The target is ribosomal protein S6 from Pteridaceae.

Target sequence: MPLYDCVLLLKPRVDRKVAVNVMIKLGRLIYAHKGVVTDVKSFGHIHLAYTIKKLSERFNEGHMMQMTFMAPPNLHKDLQYLNTENTLLRWILVKNKGDNWLYEQDMGDESVNSDA

Starting nanobody, numbered sequentially along the chain: DVQLQESGGGLVQAGGSLRLSCAASGSLPGMDILGWWRQAPGKEREFVARIILGALIKLADSVKGRFTISIDSAENTLALQMNRLKPEDTAVYYCFAYNGNEYWGQGTQVTVSS

Here is the predicted structure of the unmutated complex.
């Protein structure tokens, strides 16, 4: 069962309770796929190297979080609901191979991202 | 289609510094992943540094504290500052970008002599 990092960038002024609920919903989805969450990190408030436009709003900062988990590869199909989360600016799913992330052949089609 | 071109490689004595630059034909700051990988002769290509979602920086343990990755949005370049270079850092360094498609540069040689 592959190990993944899901990196989430939330709007800068979301309430802590809302941010926690985003992570809980993701954790419940992973559990429903017989996965296991191994780590959750908050990187706090961060500035972006660029501006994100979402629904006529502009963002150059956000709150960044990461969930690390093991799950079957078909989980990515159910992650598309993240594109409907109003508080979420961007997200990406990356296959975690430790610090030795080598080749796309080893990755396969394992990276999934937000709509642009 | 994004084209990546590395520059700044060369020969340097151990303890020295080099700054690698990667220019792109498309916008770099908006890429999902930007980074540097390297490949020494007879070895597999290995991770050096990356920026995820334009903000989250990760460095390989072997270069932590010595290398710095950054984006210059005005120049549309990705940089790798390499300090306190060691002979073990000798490799071809590749620029990498990802936006659903993977893009690799041609590589630039870095040689660190003792």
């Amino acid at each position: 069962m592959p190990l993944y990092d899901c990196v989430l960038l939330l709007k800068p002024r979301v309430d802590r309770k809302v941010a926690v609920n985003v992570m809980i919903k993701l954790g419940r989805l992973i559990y429903a796929h017989k996965g296991v969450v191994t780590d959750v990190k908050s990187f706090g408030h961060i500035h972006l190297a660029y501006t994100i436009k979402k629904l006529s709003e502009r963002f150059n900062e956000g709150h960044m979080m990461q969930m690390t988990f093991m799950a079957p590869p078909n989980l990515h199909k159910d992650l598309q609901y993240l594109n409907t989360e109003n508080t979420l600016l961007r997200w990406i799913l990356v296959k975690n191979k430790g610090d030795n992330w080598l080749y796309e052949q080893d990755m396969g089609d394992e990276s999934v991202n937000s709509d642009a | 289609d994004v084209q990546l071109q590395e520059s700044g490689g060369g020969l340097v004595q151990a303890g020295g510094s080099l700054r690698l630059s990667c220019a792109a034909s498309g916008s770099l700051p908006g890429m999902d992943i930007l980074g540097w990988w390297r490949q020494a002769p007879g070895k597999e290509r290995e991770f050096v540094a990356r920026i995820i979602l334009g903000a989250l920086i990760k460095l390989a343990d072997s270069v932590k504290g010595r290398f710095t990755i950054s984006i210059d949005s005005a120049e549309n370049t990705l940089a790798l500052q390499m300090n306190r270079l060691k002979p073990e850092d000798t490799a071809v360094y590749y620029c990498f970008a990802y936006n659903g498609n993977e893009y690799w540069g041609q590589g630039t040689q870095v040689t660190v002599s003792s």

Every structure here, and every gain, loss or tie in binding, is computed rather than measured.

## Round 1: CDR2 and CDR3

How does binding shift, if at all, with I52->L and N99->R in the starting nanobody?

Result: It shifts upward in the prediction, and this pair becomes the baseline. I52 only grazes target V7 and I92, whereas leucine nestles against I92 and W101. N99 just brushes target N113, whereas the longer arginine reaches A116 and hydrogen-bonds to the backbone of S114 and D115, despite the like charge of R90 nearby. Either mutation could be responsible.

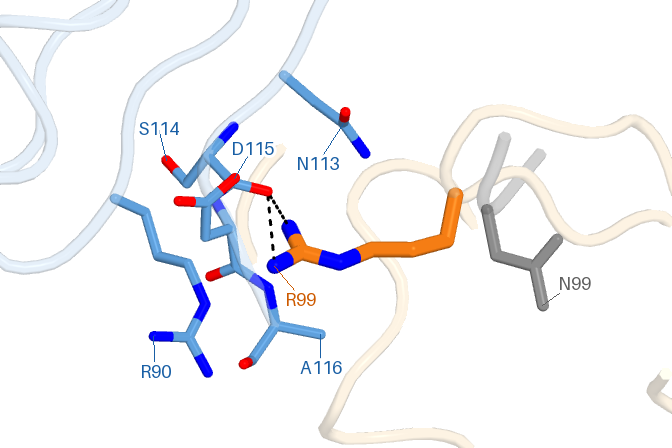
N99->R near target R90 and N113 to A116, with the old side chain gray, the new one orange and target residues blue. Throughout, dashed lines are the polar contacts of just the one model drawn; a bond that most other predictions lack is treated as absent in the text.

## Round 2: position 29

True or false: the P29->T variant binds less tightly than the baseline.

Result: False; predicted binding is roughly equal, so P29 stays. In CDR1, threonine keeps proline's contact with target Y50, including a backbone hydrogen bond. It adds another to R90, without evident benefit.

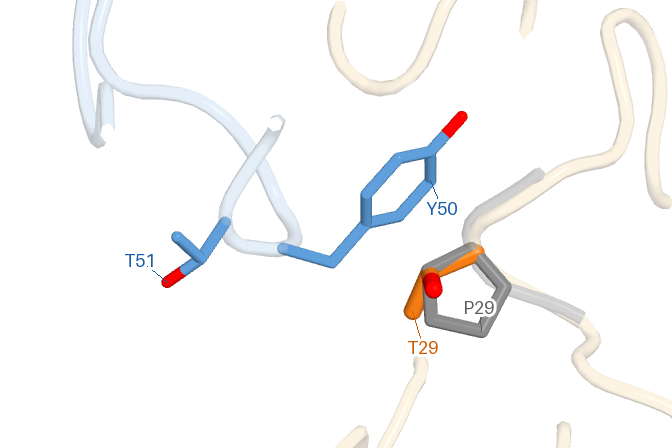
P29->T beside target Y50 and T51.

## Round 3: position 100

Is the G100->S variant worse at binding than the baseline?

Result: No, they are predicted to be comparable, and glycine stays. This CDR3 residue only skims target N113, and serine finds no lasting partner for its hydroxyl.

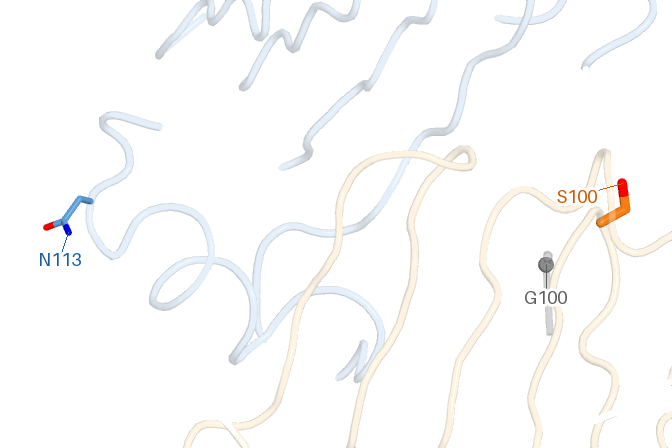
G100->S near target N113.

## Round 4: position 99

Would R99->L make a stronger or weaker binder?

Result: Weaker, by prediction. Leucine loses the hydrogen bonds to target S114 and D115 and the contact with A116, and the nanobody shifts. Arginine's reach and polar tip probably outweigh any repulsion from target R90.

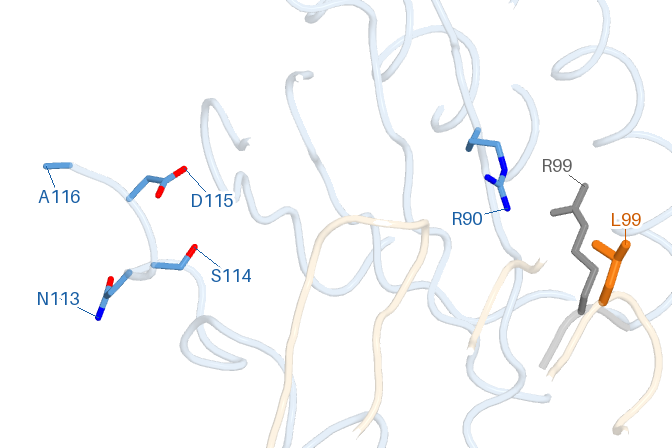
R99->L near target R90, S114, D115 and A116.

## Round 5: position 58

Say we put K58->Q into CDR2. Gain, loss, or no real change?

Result: No real change is predicted, so lysine stays. It has only a glancing contact with target D99 in this baseline, and glutamine an equally faint one with F43. The charge seems to matter little.

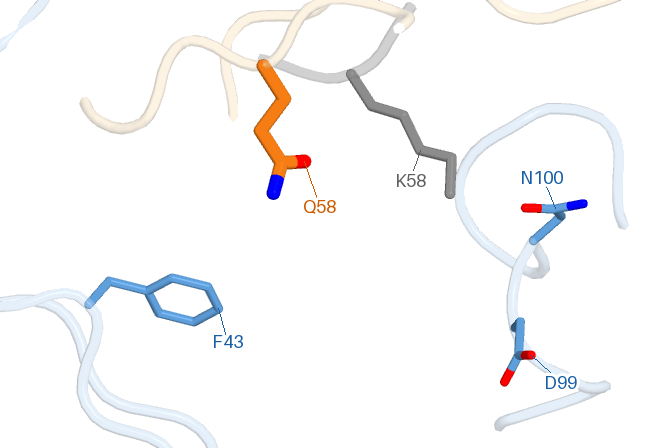
K58->Q near target F43, D99 and N100.

## Round 6: position 52

Which way, if any, does L52->R move binding?

Result: Predicted binding moves downward. Leucine lies against the hydrophobic I92 and W101 of the target, where burying a charge would probably be costly. The variant cannot be placed reliably, so its own contacts are unknown.

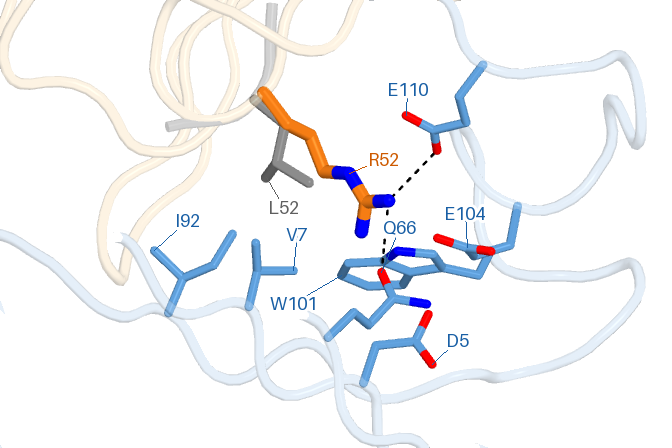
L52->R among target residues including V7, I92 and W101.

## Round 7: position 29

True or false: P29->W loosens binding relative to the baseline.

Result: False; computed binding is about the same, and proline is kept. Tryptophan still leans on target Y50, though the backbone hydrogen bond goes. This position appears tolerant of very different sizes.

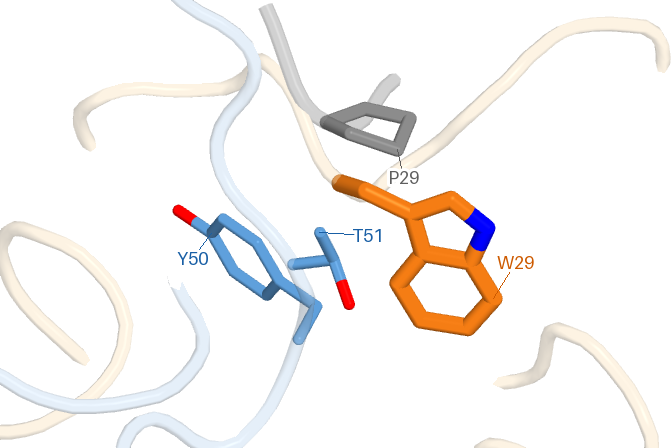
P29->W beside target Y50 and T51.

## Round 8: position 31

Does M31->L, in CDR1, bind worse than the baseline?

Result: No, the prediction is comparable, and methionine remains. Its backbone hydrogen bond to target Y50 gives way to faint contacts with Y50 and R90. The nanobody shifts, and binder P29 gains a backbone bond to R90, which may compensate.

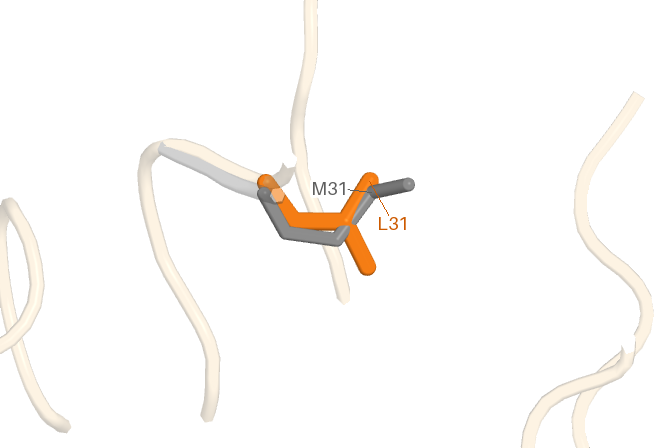
M31->L, with no target residue close enough to draw.

## Round 9: CDR2 and CDR3

With L52->I, R99->D and E102->D together, is the binder stronger or weaker?

Result: It is predicted to be weaker, with no dependable binding arrangement. Position 52 reverts to the residue that originally made little contact. Aspartate at 99 cannot donate arginine's hydrogen bonds and may repel target D115. Binder E102 only grazes target M107 and G108 to begin with. The blame cannot be divided.

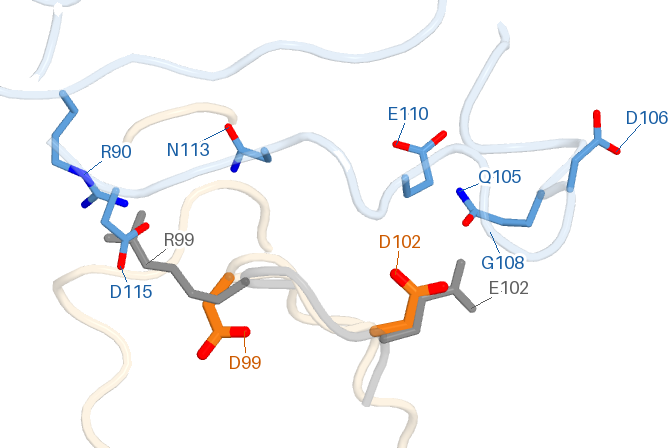
R99->D and E102->D near target residues including R90, D106 and D115.

## Round 10: CDR1 and CDR2

Say we combine I33->R, L52->E and L56->F. Gain, loss, or no real change?

Result: A large predicted loss, and no trustworthy placement. In the baseline, I33 rests on target I92, W101, L102 and M107, L52 on I92 and W101, and L56 on F43 and M64. Bringing charges onto this greasy surface is a likely cause, although the bulkier phenylalanine may contribute.

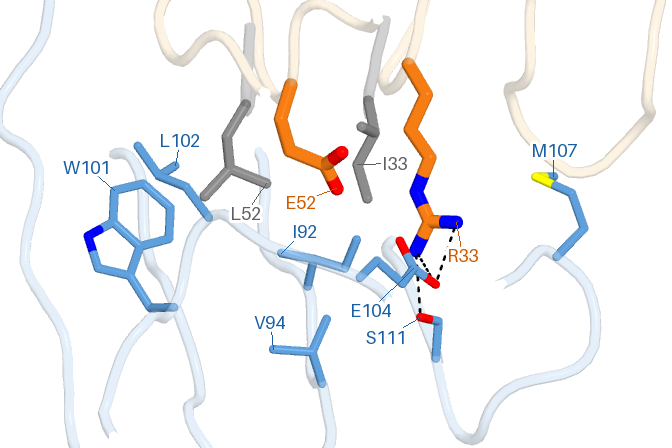
I33->R and L52->E near target residues including I92, W101, L102 and M107.

## Round 11: positions 29 and 54

How does binding respond to P29->G with G54->R?

Result: It shifts downward in the prediction, and the binding arrangement becomes uncertain. In CDR2, G54 hydrogen-bonds backbone to backbone with target A49 and also bonds to Y50, a close approach that may leave no room for arginine. Glycine at 29 also removes the ring resting on Y50, so neither mutation is singled out.

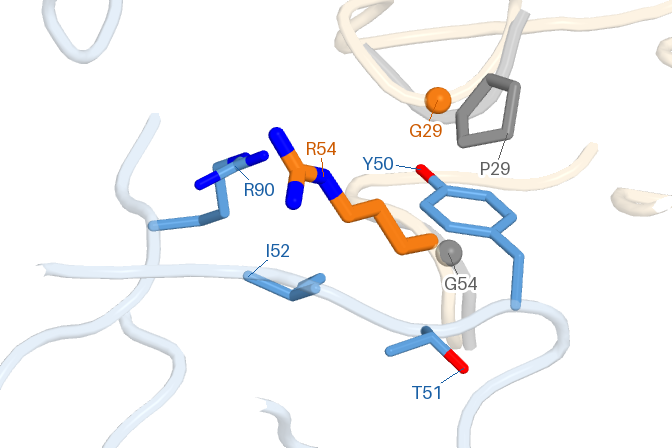
G54->R and P29->G near target Y50, T51, I52 and R90, with the variant laid onto the earlier design's pose.

## Round 12: CDR1 and CDR3

True or false: combining P29->T, G30->R and E102->Q weakens binding.

Result: False; predicted binding is tighter, and all three enter the baseline. T29 again adds a backbone hydrogen bond to target R90, which R30 only brushes and G30 did not engage. Q102 trades faint contacts with target M107 and G108 for a place against Q105, hydrogen-bonding to its backbone. Shedding a negative charge near this acidic stretch may help. P29->T alone was neutral, so the gain probably needs at least one of the others.

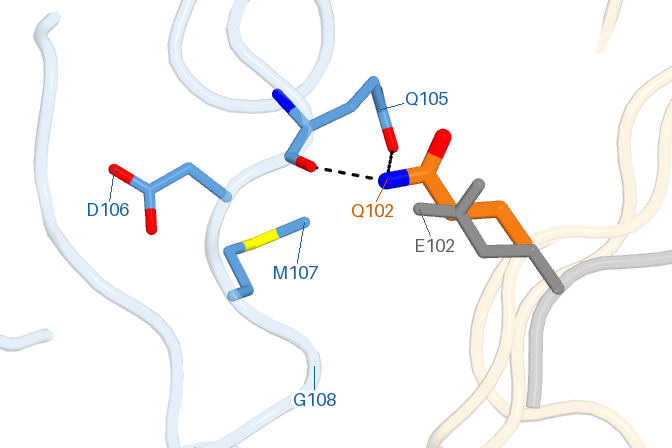
E102->Q beside target Q105, D106, M107 and G108.

## Round 13: position 53

Is the L53->V variant a worse binder than the new baseline?

Result: Yes, it is predicted to be worse. This CDR2 leucine fits among target V7, M64, R90, W91 and I92. The shorter valine reaches only M64 and I92, probably leaving the site underfilled.

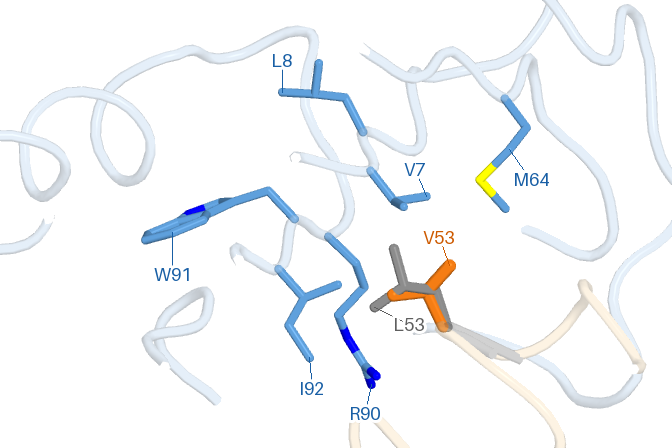
L53->V among target residues including V7, M64, R90, W91 and I92.

## Round 14: position 56

Would you call the L56->M variant stronger or weaker?

Result: Stronger, as computed, and it becomes the baseline. Both side chains lie against target F43, I46 and M64, so the contacts do not explain the gain. Flexible, unbranched methionine may fit this hydrophobic patch more closely.

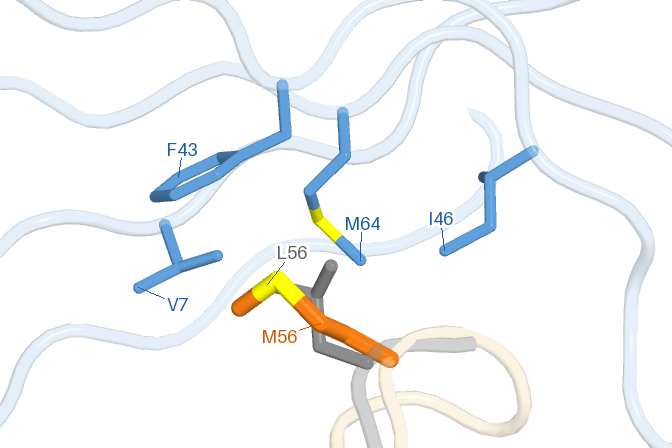
L56->M beside target V7, F43, I46 and M64.

## Round 15: position 32

Say we introduce D32->I into CDR1. Gain, loss, or no real change?

Result: A predicted gain, and it is carried forward. Aspartate forms a salt bridge with target R90, hydrogen-bonds to N113 and touches I92. Isoleucine gives up the polar bonds but lies against the same residues. Elsewhere, binder I33 gains contact with I92 and framework W37 bonds to the target's Y103 backbone, while Y98 loses bonds to G108 and S111. Covering I92 and the nonpolar stem of R90 may be worth more than the salt bridge.

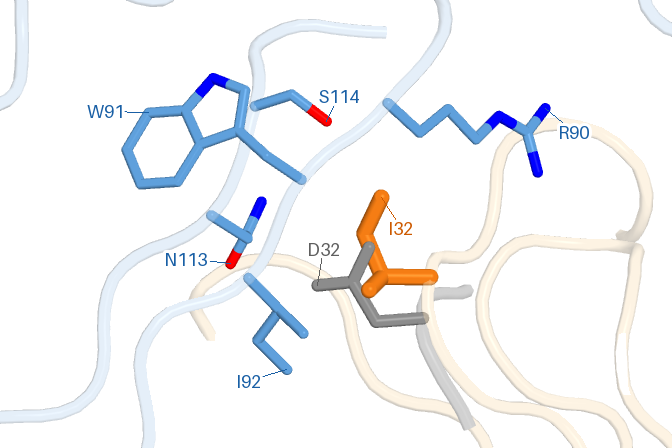
D32->I near target residues including R90, I92 and N113.

## Round 16: CDR2 and CDR3

What happens to binding with A55->L, Y98->W and R99->K?

Result: Predicted binding drops sharply, and the variant cannot be positioned with confidence. In the baseline, A55 tucks against target L9 and I46, Y98 covers I92, M107 and N113, and R99 touches A116. The larger residues at 55 and 98 may crowd their sites, but none of the mutations is tested alone.

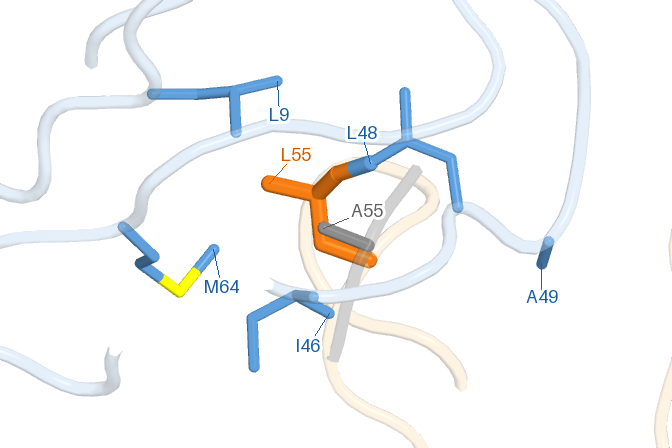
A55->L near target L9, I46, L48, A49 and M64.

## Round 17: position 52

True or false: the L52->F variant binds less tightly than the baseline.

Result: True, according to the prediction. Leucine now sits against target M64 and L102, while phenylalanine touches V7, I92, W101 and L102. However, binder I33 loses contact with target I92, L53 with R90, and Y98 with N113. The ring seems to win its contacts at its neighbors' expense.

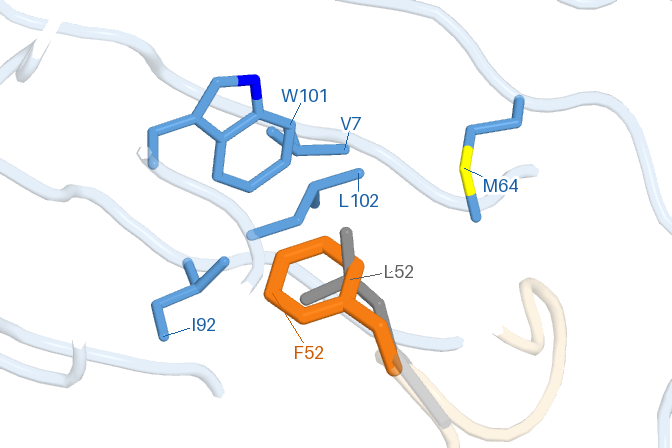
L52->F among target V7, M64, I92, W101 and L102.

## Round 18: position 53

Does L53->M leave binding worse than the baseline?

Result: Yes, far worse in the prediction. Methionine meets the same target residues as leucine, but binder L52 loses contact with target M64, A55 with L9, and Y98 with N113. These changes hardly explain so large a drop. Taken with the valine result, it suggests that the site needs both leucine's length and its branching.

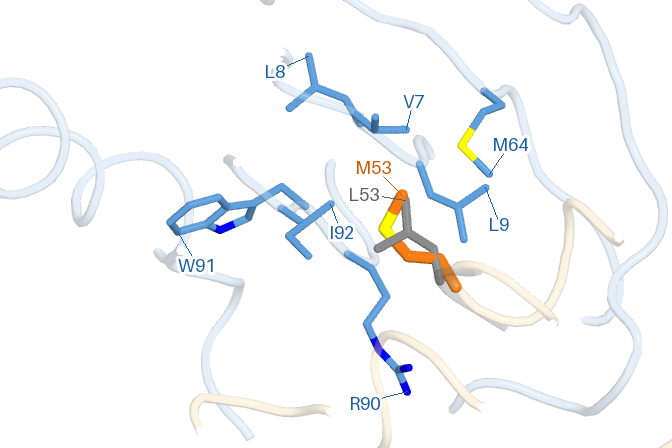
L53->M among target residues including V7, M64, R90, W91 and I92.

## Round 19: positions 52 and 54

Would L52->F with G54->F give a stronger or weaker binder?

Result: Much weaker, by prediction, and the nanobody binds in a different arrangement. F54 keeps the backbone bond with target A49 and adds contacts with Y50, R90 and I92, but position 52 leaves M64 and L102 for D106. L52->F alone costs less, so bulk at 54 probably adds to the harm.

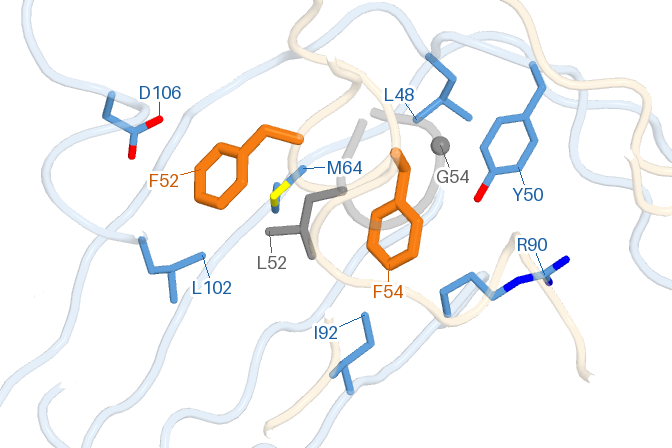
G54->F and L52->F near target residues including Y50, R90, I92 and D106.

## What this target wants

The best design is the baseline from round 15, carrying P29->T, G30->R, D32->I, I52->L, L56->M, N99->R and E102->Q. It is predicted to bind far better than the starting nanobody, with a confidently modelled interface.

Final sequence: DVQLQESGGGLVQAGGSLRLSCAASGSLTRMIILGWWRQAPGKEREFVARILLGAMIKLADSVKGRFTISIDSAENTLALQMNRLKPEDTAVYYCFAYRGNQYWGQGTQVTVSS

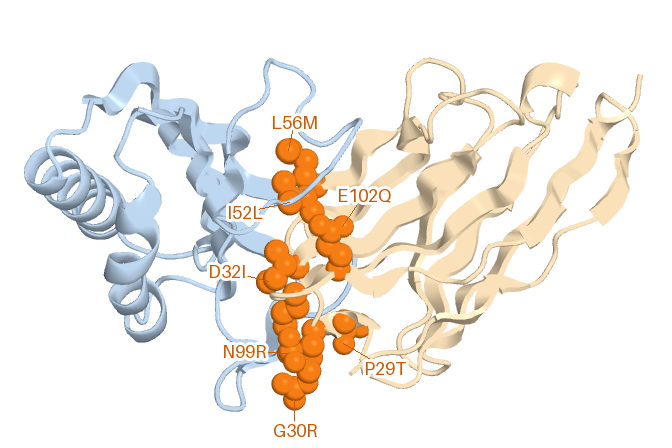
The whole final complex, with the target pale blue, the binder pale orange and side chains that differ from the start as orange spheres.

The predictions favor a closely fitted hydrophobic CDR2: leucine at 52 against target M64 and L102, leucine at 53 among V7, M64, R90, W91 and I92, and methionine at 56 against F43, I46 and M64. Small residues seem safest at binder 54, whose backbone pairs with target A49, and at 55, though larger ones appear only in combinations.

Around target I92, the predictions favor isoleucine over aspartate at binder 32, alongside the retained I33 and Y98. At 99, arginine does best of the residues tried, reaching toward the target's tail. Glutamine at 102 and arginine at 30 have support only as part of a group, while positions 29, 31, 58 and 100 tolerate the single swaps tested.

The changes to avoid, by prediction, are charge or an aromatic ring at 52, a shorter or unbranched side chain at 53, and probably bulk at 54 or charge at 33. Fit appears to matter more here than how many residues a side chain touches.